A phenylalanine in a loop of the target, the first of an adjacent pair, lay beneath the end of the last helix of a 94-residue minibinder. The target was an aminotransferase class I/class II large domain-containing protein from a marine sediment metagenome. All structures and outcomes described here were computed, and none was measured.

Target sequence: MNNYLKDVGTDGLIKKRDKVKALLKARYEKINAELRKIKNSDISVDPNAGGFFVFVNLNPKKFRANDFADHLLKKYKVGVIPIEKPKDNINGIRIAYCSIDLTQITEFVNRIKLALVDY

Starting binder sequence: PNAIALDLDFEGKEYYGFPFDENGDVDTEKGNKVAKELAEEAKEAFKTSKSEEEFAKKMREIIKRLNKKYGVDVAAFFKSEEEFIDILLFMLQQ

Predicted structure:
């Protein structure tokens, strides 16, 4: 994996990687928990998103992912990546939590809640 | 779409401090250009760097140039430029 960085001391590299991993884990746990608290039958947090993001499925009968992402950006200044693939039954938003500080996660999720209501 | 995330392992970039136009609106076109250029240059820096320090040095120069070119702060929503570079490196290593 890290074959390109052979000049970094093992102890130094391990400490930096562990620091970033802990930071991202804390952000993931908080955003995942707060998203799952949203009481809305038209959304669901995808348990298998993996990687550096979470994915929120949106009921395609009520939300078009591209339009919802635009609404969220324009009115609430929240940036997410819409994924709308009708052939694969995929309609949702990808949230890259690596750019959301722990102190901003509650407000981030609150803006999503508001956008779901006034869409 | 919101192409504010870098392709590959930098896919999670969110602009809370998006560059605004003269009317105070979000400049989505500039944001997309910045994100695309940053992603491309970061991937190249990762491929060509032989050490963490070399990568960080290249990234500081890339960030400085893009910030000047577009009048933005690409690391604005991170606690620091160092944190941004550290997270980017971690993502590229996965």
């Amino acid at each position: 994996m890290n074959n390109y960085l052979k000049d970094v001391g093992t102890d130094g590299l391990i400490k930096k990687r562990d620091k970033v991993k802990a930071l991202l884990k804390a952000r993931y746990e908080k955003i995942n928990a707060e998203l799952r608290k949203i009481k809305n039958s038209d959304i669901s947090v995808d348990p298998n998103a993996g990687g550096f993001f979470v994915f929120v499925n949106l009921n395609p009968k009520k939300f078009r992912a591209n339009d919802f992402a635009d609404h969220l950006l324009k009115k609430y200044k929240v940036g997410v990546i819409p994924i709308e693939k009708p052939k694969d039954n995929i309609n949702g938003i990808r949230i890259a939590y690596c750019s959301i500080d722990l102190t901003q996660i509650t407000e981030f999720v609150n803006r999503i809640k508001l956008a779901l209501v006034d869409y | 779409p919101n192409a504010i995330a870098l392709d590959l392992d930098f896919e999670g970039k969110e602009y809370y401090g998006f560059p605004f136009d003269e009317n105070g609106d979000v400049d989505t076109e500039k944001g997309n250009k910045v994100a695309k250029e940053l992603a491309e240059e970061a991937k190249e820096a990762f491929k060509t760097s032989k050490s963490e320090e070399e990568f960080a040095k290249k990234m500081r120069e890339i960030i400085k140039r893009l910030n000047k070119k577009y009048g933005v702060d690409v690391a604005a929503f991170f606690k620091s430029e160092e944190e941004f570079i550290d997270i980017l490196l971690f993502m590229l290593q996965q």

That phenylalanine, target F52, was met by binder F90, M91 and Q94. Nearby, binder E52 and D86 paired with target K16, while the binder's strands reached target L73 and I81. Each variant was built on the best design so far, termed the incumbent, and compared with it. All changes refer to the binder.

The predicted effect of P19A+E52A+Q93L on affinity was strongly beneficial. In helix 2, A52 gave up the salt bridge to target K16 but still packed against it. In helix 3, L93 settled on target L5, where glutamine had only grazed M1 and L13. Position 19, in strand 2, made no steady contact either way. The pose shifted, bringing binder D7 and D9 onto target F53 and binder F46 onto N3. Better packing may have outweighed the lost charge pair, although no change was isolated. This variant became the incumbent.

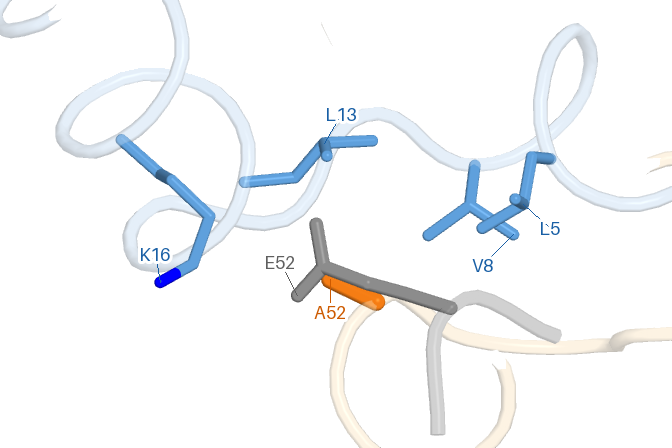
E52A beside target L5, V8, L13 and K16, with the old side chain in gray, the new one in orange and target residues in blue. These views use one predicted model apiece and draw its polar contacts as dashes; the discussion ignores those that don't recur across predictions.

F18H was likely, relative to the incumbent, to be highly detrimental to binding. From strand 2, phenylalanine had covered target L73, G79, V80 and I81, whereas histidine reached only L73 and G79. A smaller, more polar ring presumably suited this nonpolar patch poorly, and F18 was retained.

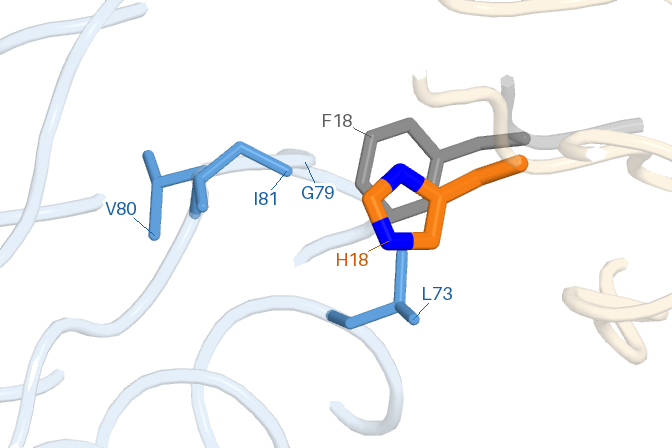
F18H with target L73, G79, V80 and I81.

The modelled grip of F77Y+L93W neither tightened nor loosened. Loop residue 77 remained marginal, brushing target S99 and Q104 with either ring and D101 only as phenylalanine. W93 exchanged leucine's contact with target L5 for packing on K6, L13 and R17. The indole apparently found room without a net benefit, and neither change was kept.

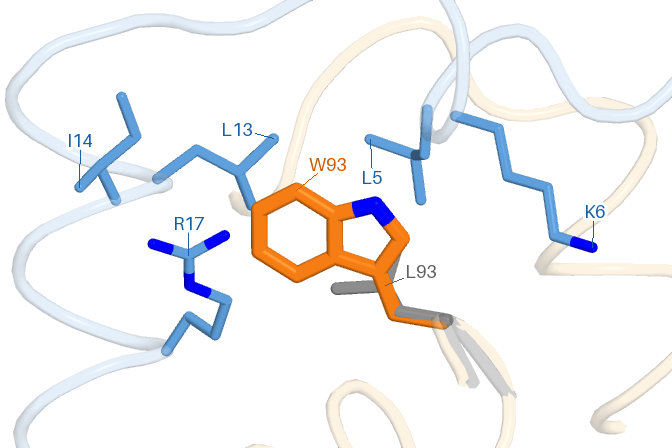
L93W among target L5, K6, L13, I14 and R17.

With M91L, predicted engagement of the target was reduced. Methionine in helix 3 had packed on both target F52 and C98, but leucine held only F52. Binder D7 also left target F53, and binder F18 left V80. The shorter, branched side chain probably lacked methionine's reach, so M91 stayed.

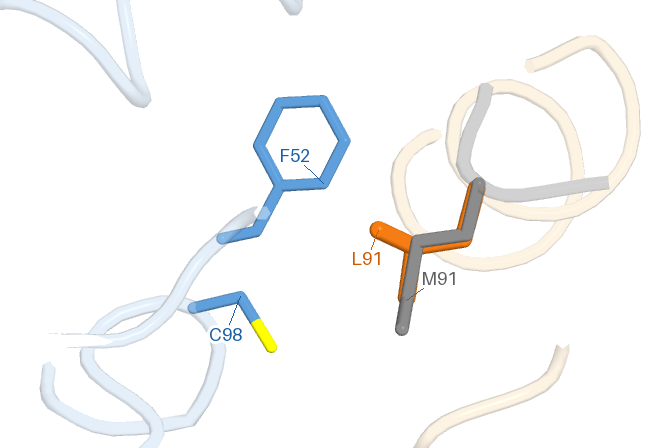
M91L next to target F52 and C98.

F20I+K50Q seemed, in the prediction, to hurt binding severely. F20 in strand 2 had rested on target L73 and K77, while isoleucine made no steady contact. Loop residue K50 had packed on target Y4, but glutamine merely skimmed Y4 and D7. Binder M91 also lost target C98. Either change could have removed useful nonpolar surface, and both were discarded.

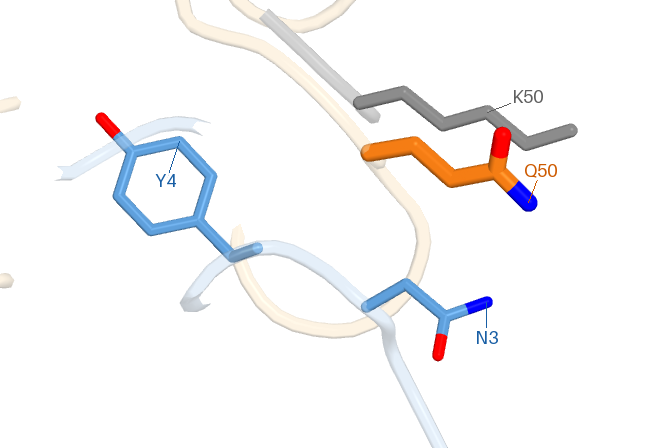
K50Q near target N3 and Y4.

According to the model, A5R probably enhanced recognition of the target. In the incumbent, this strand 1 alanine had no steady contact, whereas arginine formed a hydrogen bond to the backbone of target S99. Binder F78 gained packing on target C98, though binder D7 lost F53. A long hydrogen-bond donor appeared well suited to reaching the target's loop, and A5R was carried forward.

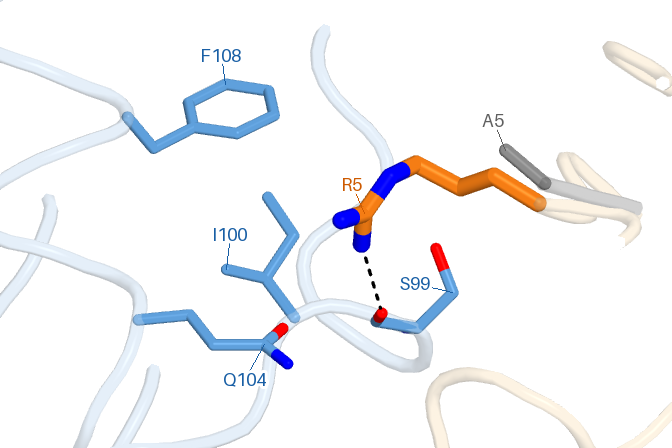
A5R with target S99, I100, Q104 and F108.

The expected effect of G24F+F84L+F90Y on affinity was strongly detrimental. In strand 3, the backbone hydrogen bond from G24 to target K77 gave way to phenylalanine packing on L73. In helix 3, position 84 stayed out of steady contact, and Y90 retained target R17, V20, K21, L24 and F52. Binder F20 gained target E107 and R111, but the R5 bond to S99, the D9 salt bridge to R94 and F18's contact with V80 disappeared. The disruption thus centred on the binder's strands, and the variant was set aside.

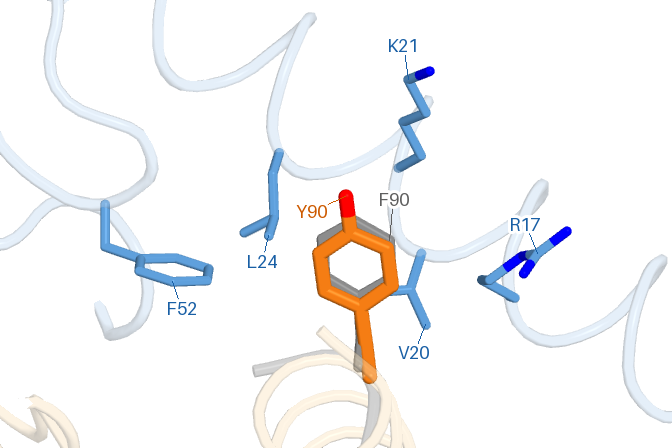
F90Y against target R17, V20, K21, L24 and F52.

G24F+F90Y was likewise expected to be much less favourable for binding than the incumbent. Y90 kept the same partners, while F24 packed on target L73, K77 and G79 in place of the backbone bond. The pose shifted: binder R5 and L6 lost their bonds to target S99, and binder D7 left A96. New contacts, including a bond from R5 to the target V80 backbone, evidently did not compensate. The loss therefore did not require F84L, and the incumbent stood.

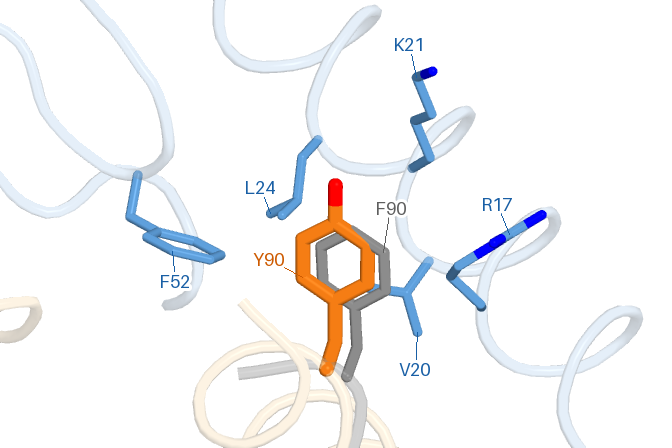
F90Y, from the double variant, with target R17, V20, K21, L24 and F52.

With G24F alone, the predicted grip loosened sharply. Phenylalanine again lay on target L73, K77 and G79, the pose moved, and the bonds to S99 and the packing on A96 were lost. This change was thus sufficient for a large penalty. Every variant containing it lacked the backbone bond to K77, suggesting that glycine allowed a close approach or backbone conformation that phenylalanine could not. G24 was retained.

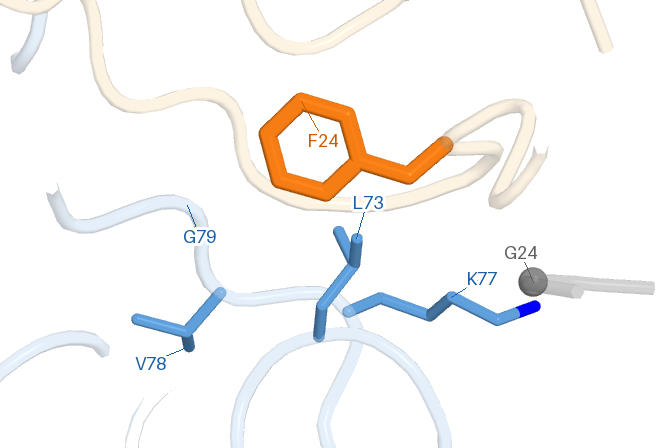
G24F near target L73, K77, V78 and G79, with the old binder laid onto the new pose.

For K13G, computed engagement was comparable to that of the incumbent. Neither lysine nor glycine at this strand 2 position touched the target steadily, which probably explained the indifference. The change was not adopted.

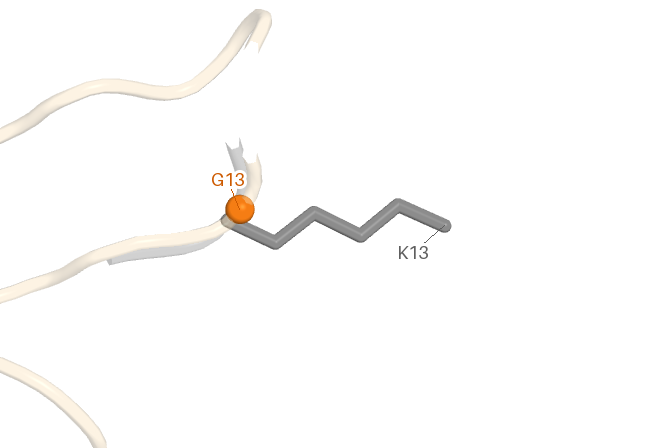
K13G, with no target residue close enough to be drawn.

E14D+F46V appeared neutral for predicted binding. In strand 2, aspartate preserved the salt bridge to target R94 despite its shorter reach. In helix 1, valine only just met target L5, where phenylalanine had packed on L5 and K6. That packing seemed dispensable in this combination, but the incumbent was unchanged.

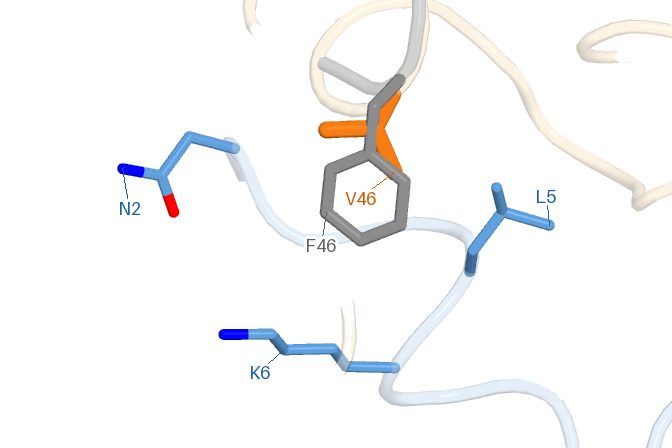
F46V beside target N2, L5 and K6.

According to the model, F18N+F90L probably impaired recognition greatly. The variant could not be placed on the target with confidence, so no new contacts could be assigned. It lacked both the ring that had covered target L73, G79 and V80 and the ring that had lain among R17, V20, K21, L24 and F52. Weakening two separate hydrophobic anchors was a plausible cause, and neither change was kept.

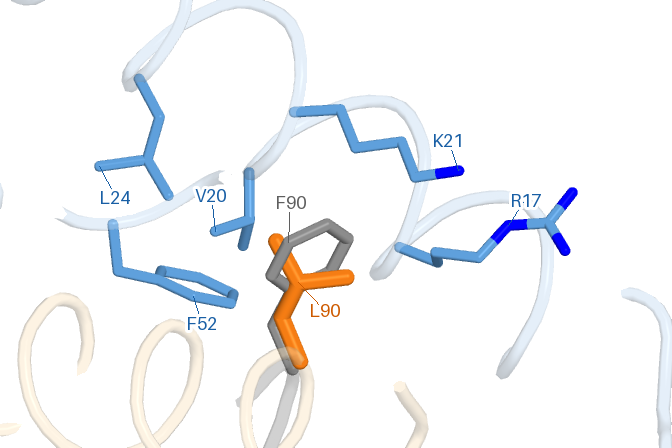
F90L with target R17, V20, K21, L24 and F52.

The computed effect of F90W+L92F+Q94D on affinity was highly unfavourable. W90 kept phenylalanine's partners, F92 lost leucine's faint contact with target K6, and terminal D94 scarcely reached target F52, on which glutamine had packed. Binder R5 gained a bond to target S99, while binder F78 left C98. Crowding by tryptophan or a charge near F52 might have contributed, but the contacts did not explain so large a loss. The variant was dropped.

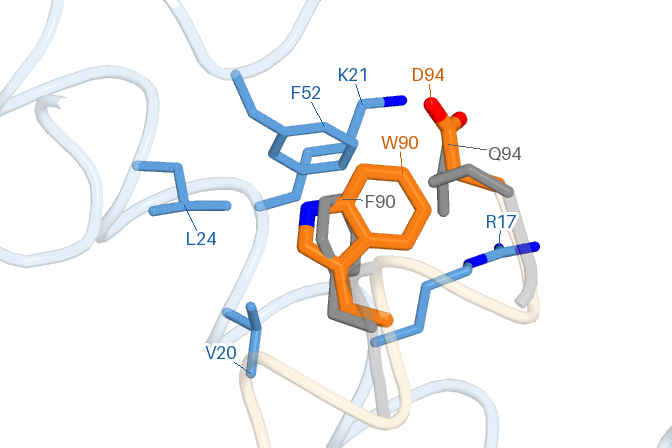
F90W and Q94D around target R17, V20, K21, L24 and F52.

F20L+F90L+L92Q was likely to be far worse for binding than the incumbent. L20 held target L73 but not K77, and L90 held V20, K21 and F52 but not R17 or L24. Position 92 still only brushed target K6. Binder R5 exchanged its bond to the S99 backbone for other bonds to target S99 and G79, and binder E83 moved away from the like charge of D101. Both leucines covered less than the rings they replaced, a probable though unisolated cause. None of the changes was kept.

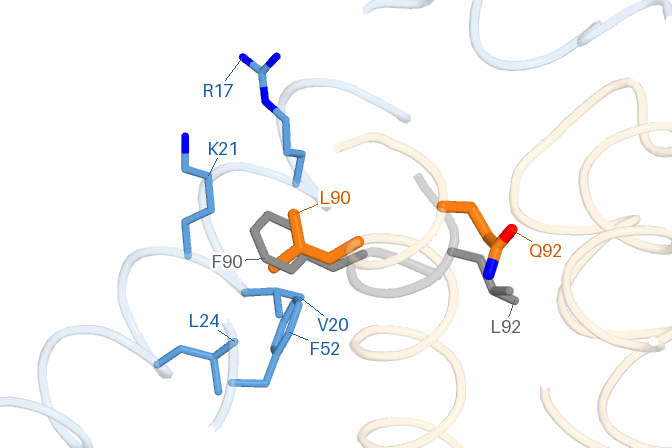
F90L and L92Q with target R17, V20, K21, L24 and F52.

The modelled grip of F84L+F90Y tightened. Position 84 again made no steady contact, Y90 packed on the same target residues as phenylalanine, and binder F78 lost target C98, so the contacts did not account for the gain. The hydroxyl may have suited the surroundings of target R17 and K21, or leucine may have adjusted the binder's own packing. Both changes were carried forward, and their earlier poor showing was most simply attributed to the accompanying G24F.

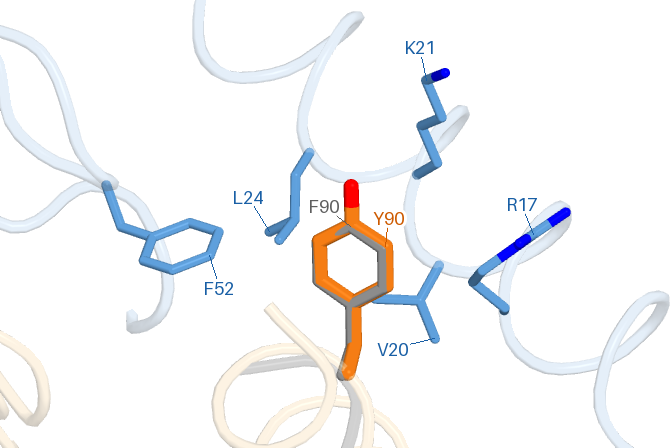
F90Y set among target R17, V20, K21, L24 and F52.

With V26H+K50W, predicted engagement fell far below that of the incumbent. In strand 3, histidine kept valine's contact with target L73 and added K74. W50 left target Y4 for N3 and K6. Binder F78 regained target C98, but binder A52 lost K16. As with K50Q, packing on Y4 was given up, although a polar ring against L73 could also have been costly. Both changes were rejected.

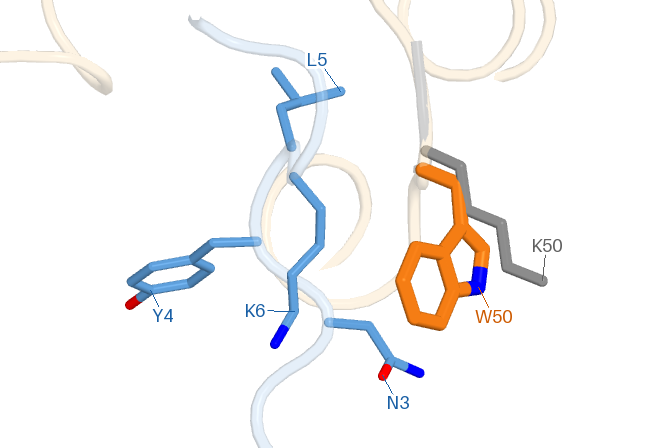
K50W beside target N3, Y4, L5 and K6.

The best design overall was therefore the one carrying A5R+P19A+E52A+F84L+F90Y+Q93L. It was predicted to bind far better than the start, with a confidently modelled interface.

Final binder sequence: PNAIRLDLDFEGKEYYGFAFDENGDVDTEKGNKVAKELAEEAKEAFKTSKSAEEFAKKMREIIKRLNKKYGVDVAAFFKSEEELIDILLYMLLQ

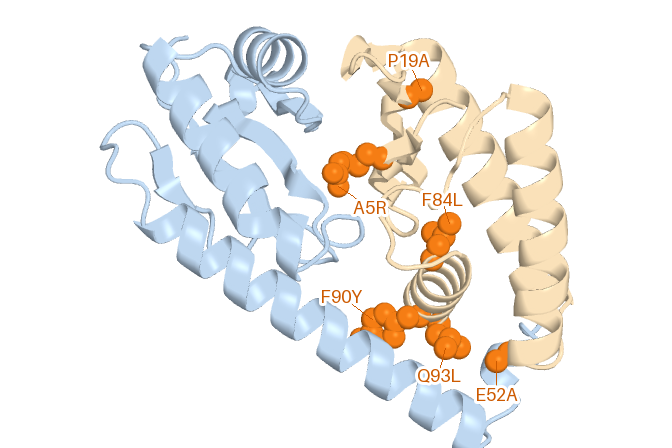
The final complex, with the target in pale blue, the binder in pale orange and side chains that differ from the start as orange spheres.

Taken together, the predictions favoured two hydrophobic anchors. One was an aromatic ring at binder position 90, phenylalanine or tyrosine, against target R17, V20, K21, L24 and F52, supported by M91 reaching both F52 and C98. The other was binder F18 on target L73, G79 and V80, with F20 and V26 also on L73. Around these, the favoured design placed binder R5 and the L6 backbone on the target S99 backbone, and laid binder K50 on target Y4. Its acidic residues met the target's basic ones: D7 and D9 with R94, D25 with K77, E83 with R27 and D86 with K16. Binder position 52 did not need to be acidic, and positions 13, 14, 46, 77 and 93 tolerated the alternatives tried.

The predictions argued most directly against a bulky residue in place of G24, a polar ring at 18 and leucine at 91. They also disfavoured aliphatic residues at 20 or 90, tryptophan at 90 and replacement of K50, although those changes were only ever assessed in combination.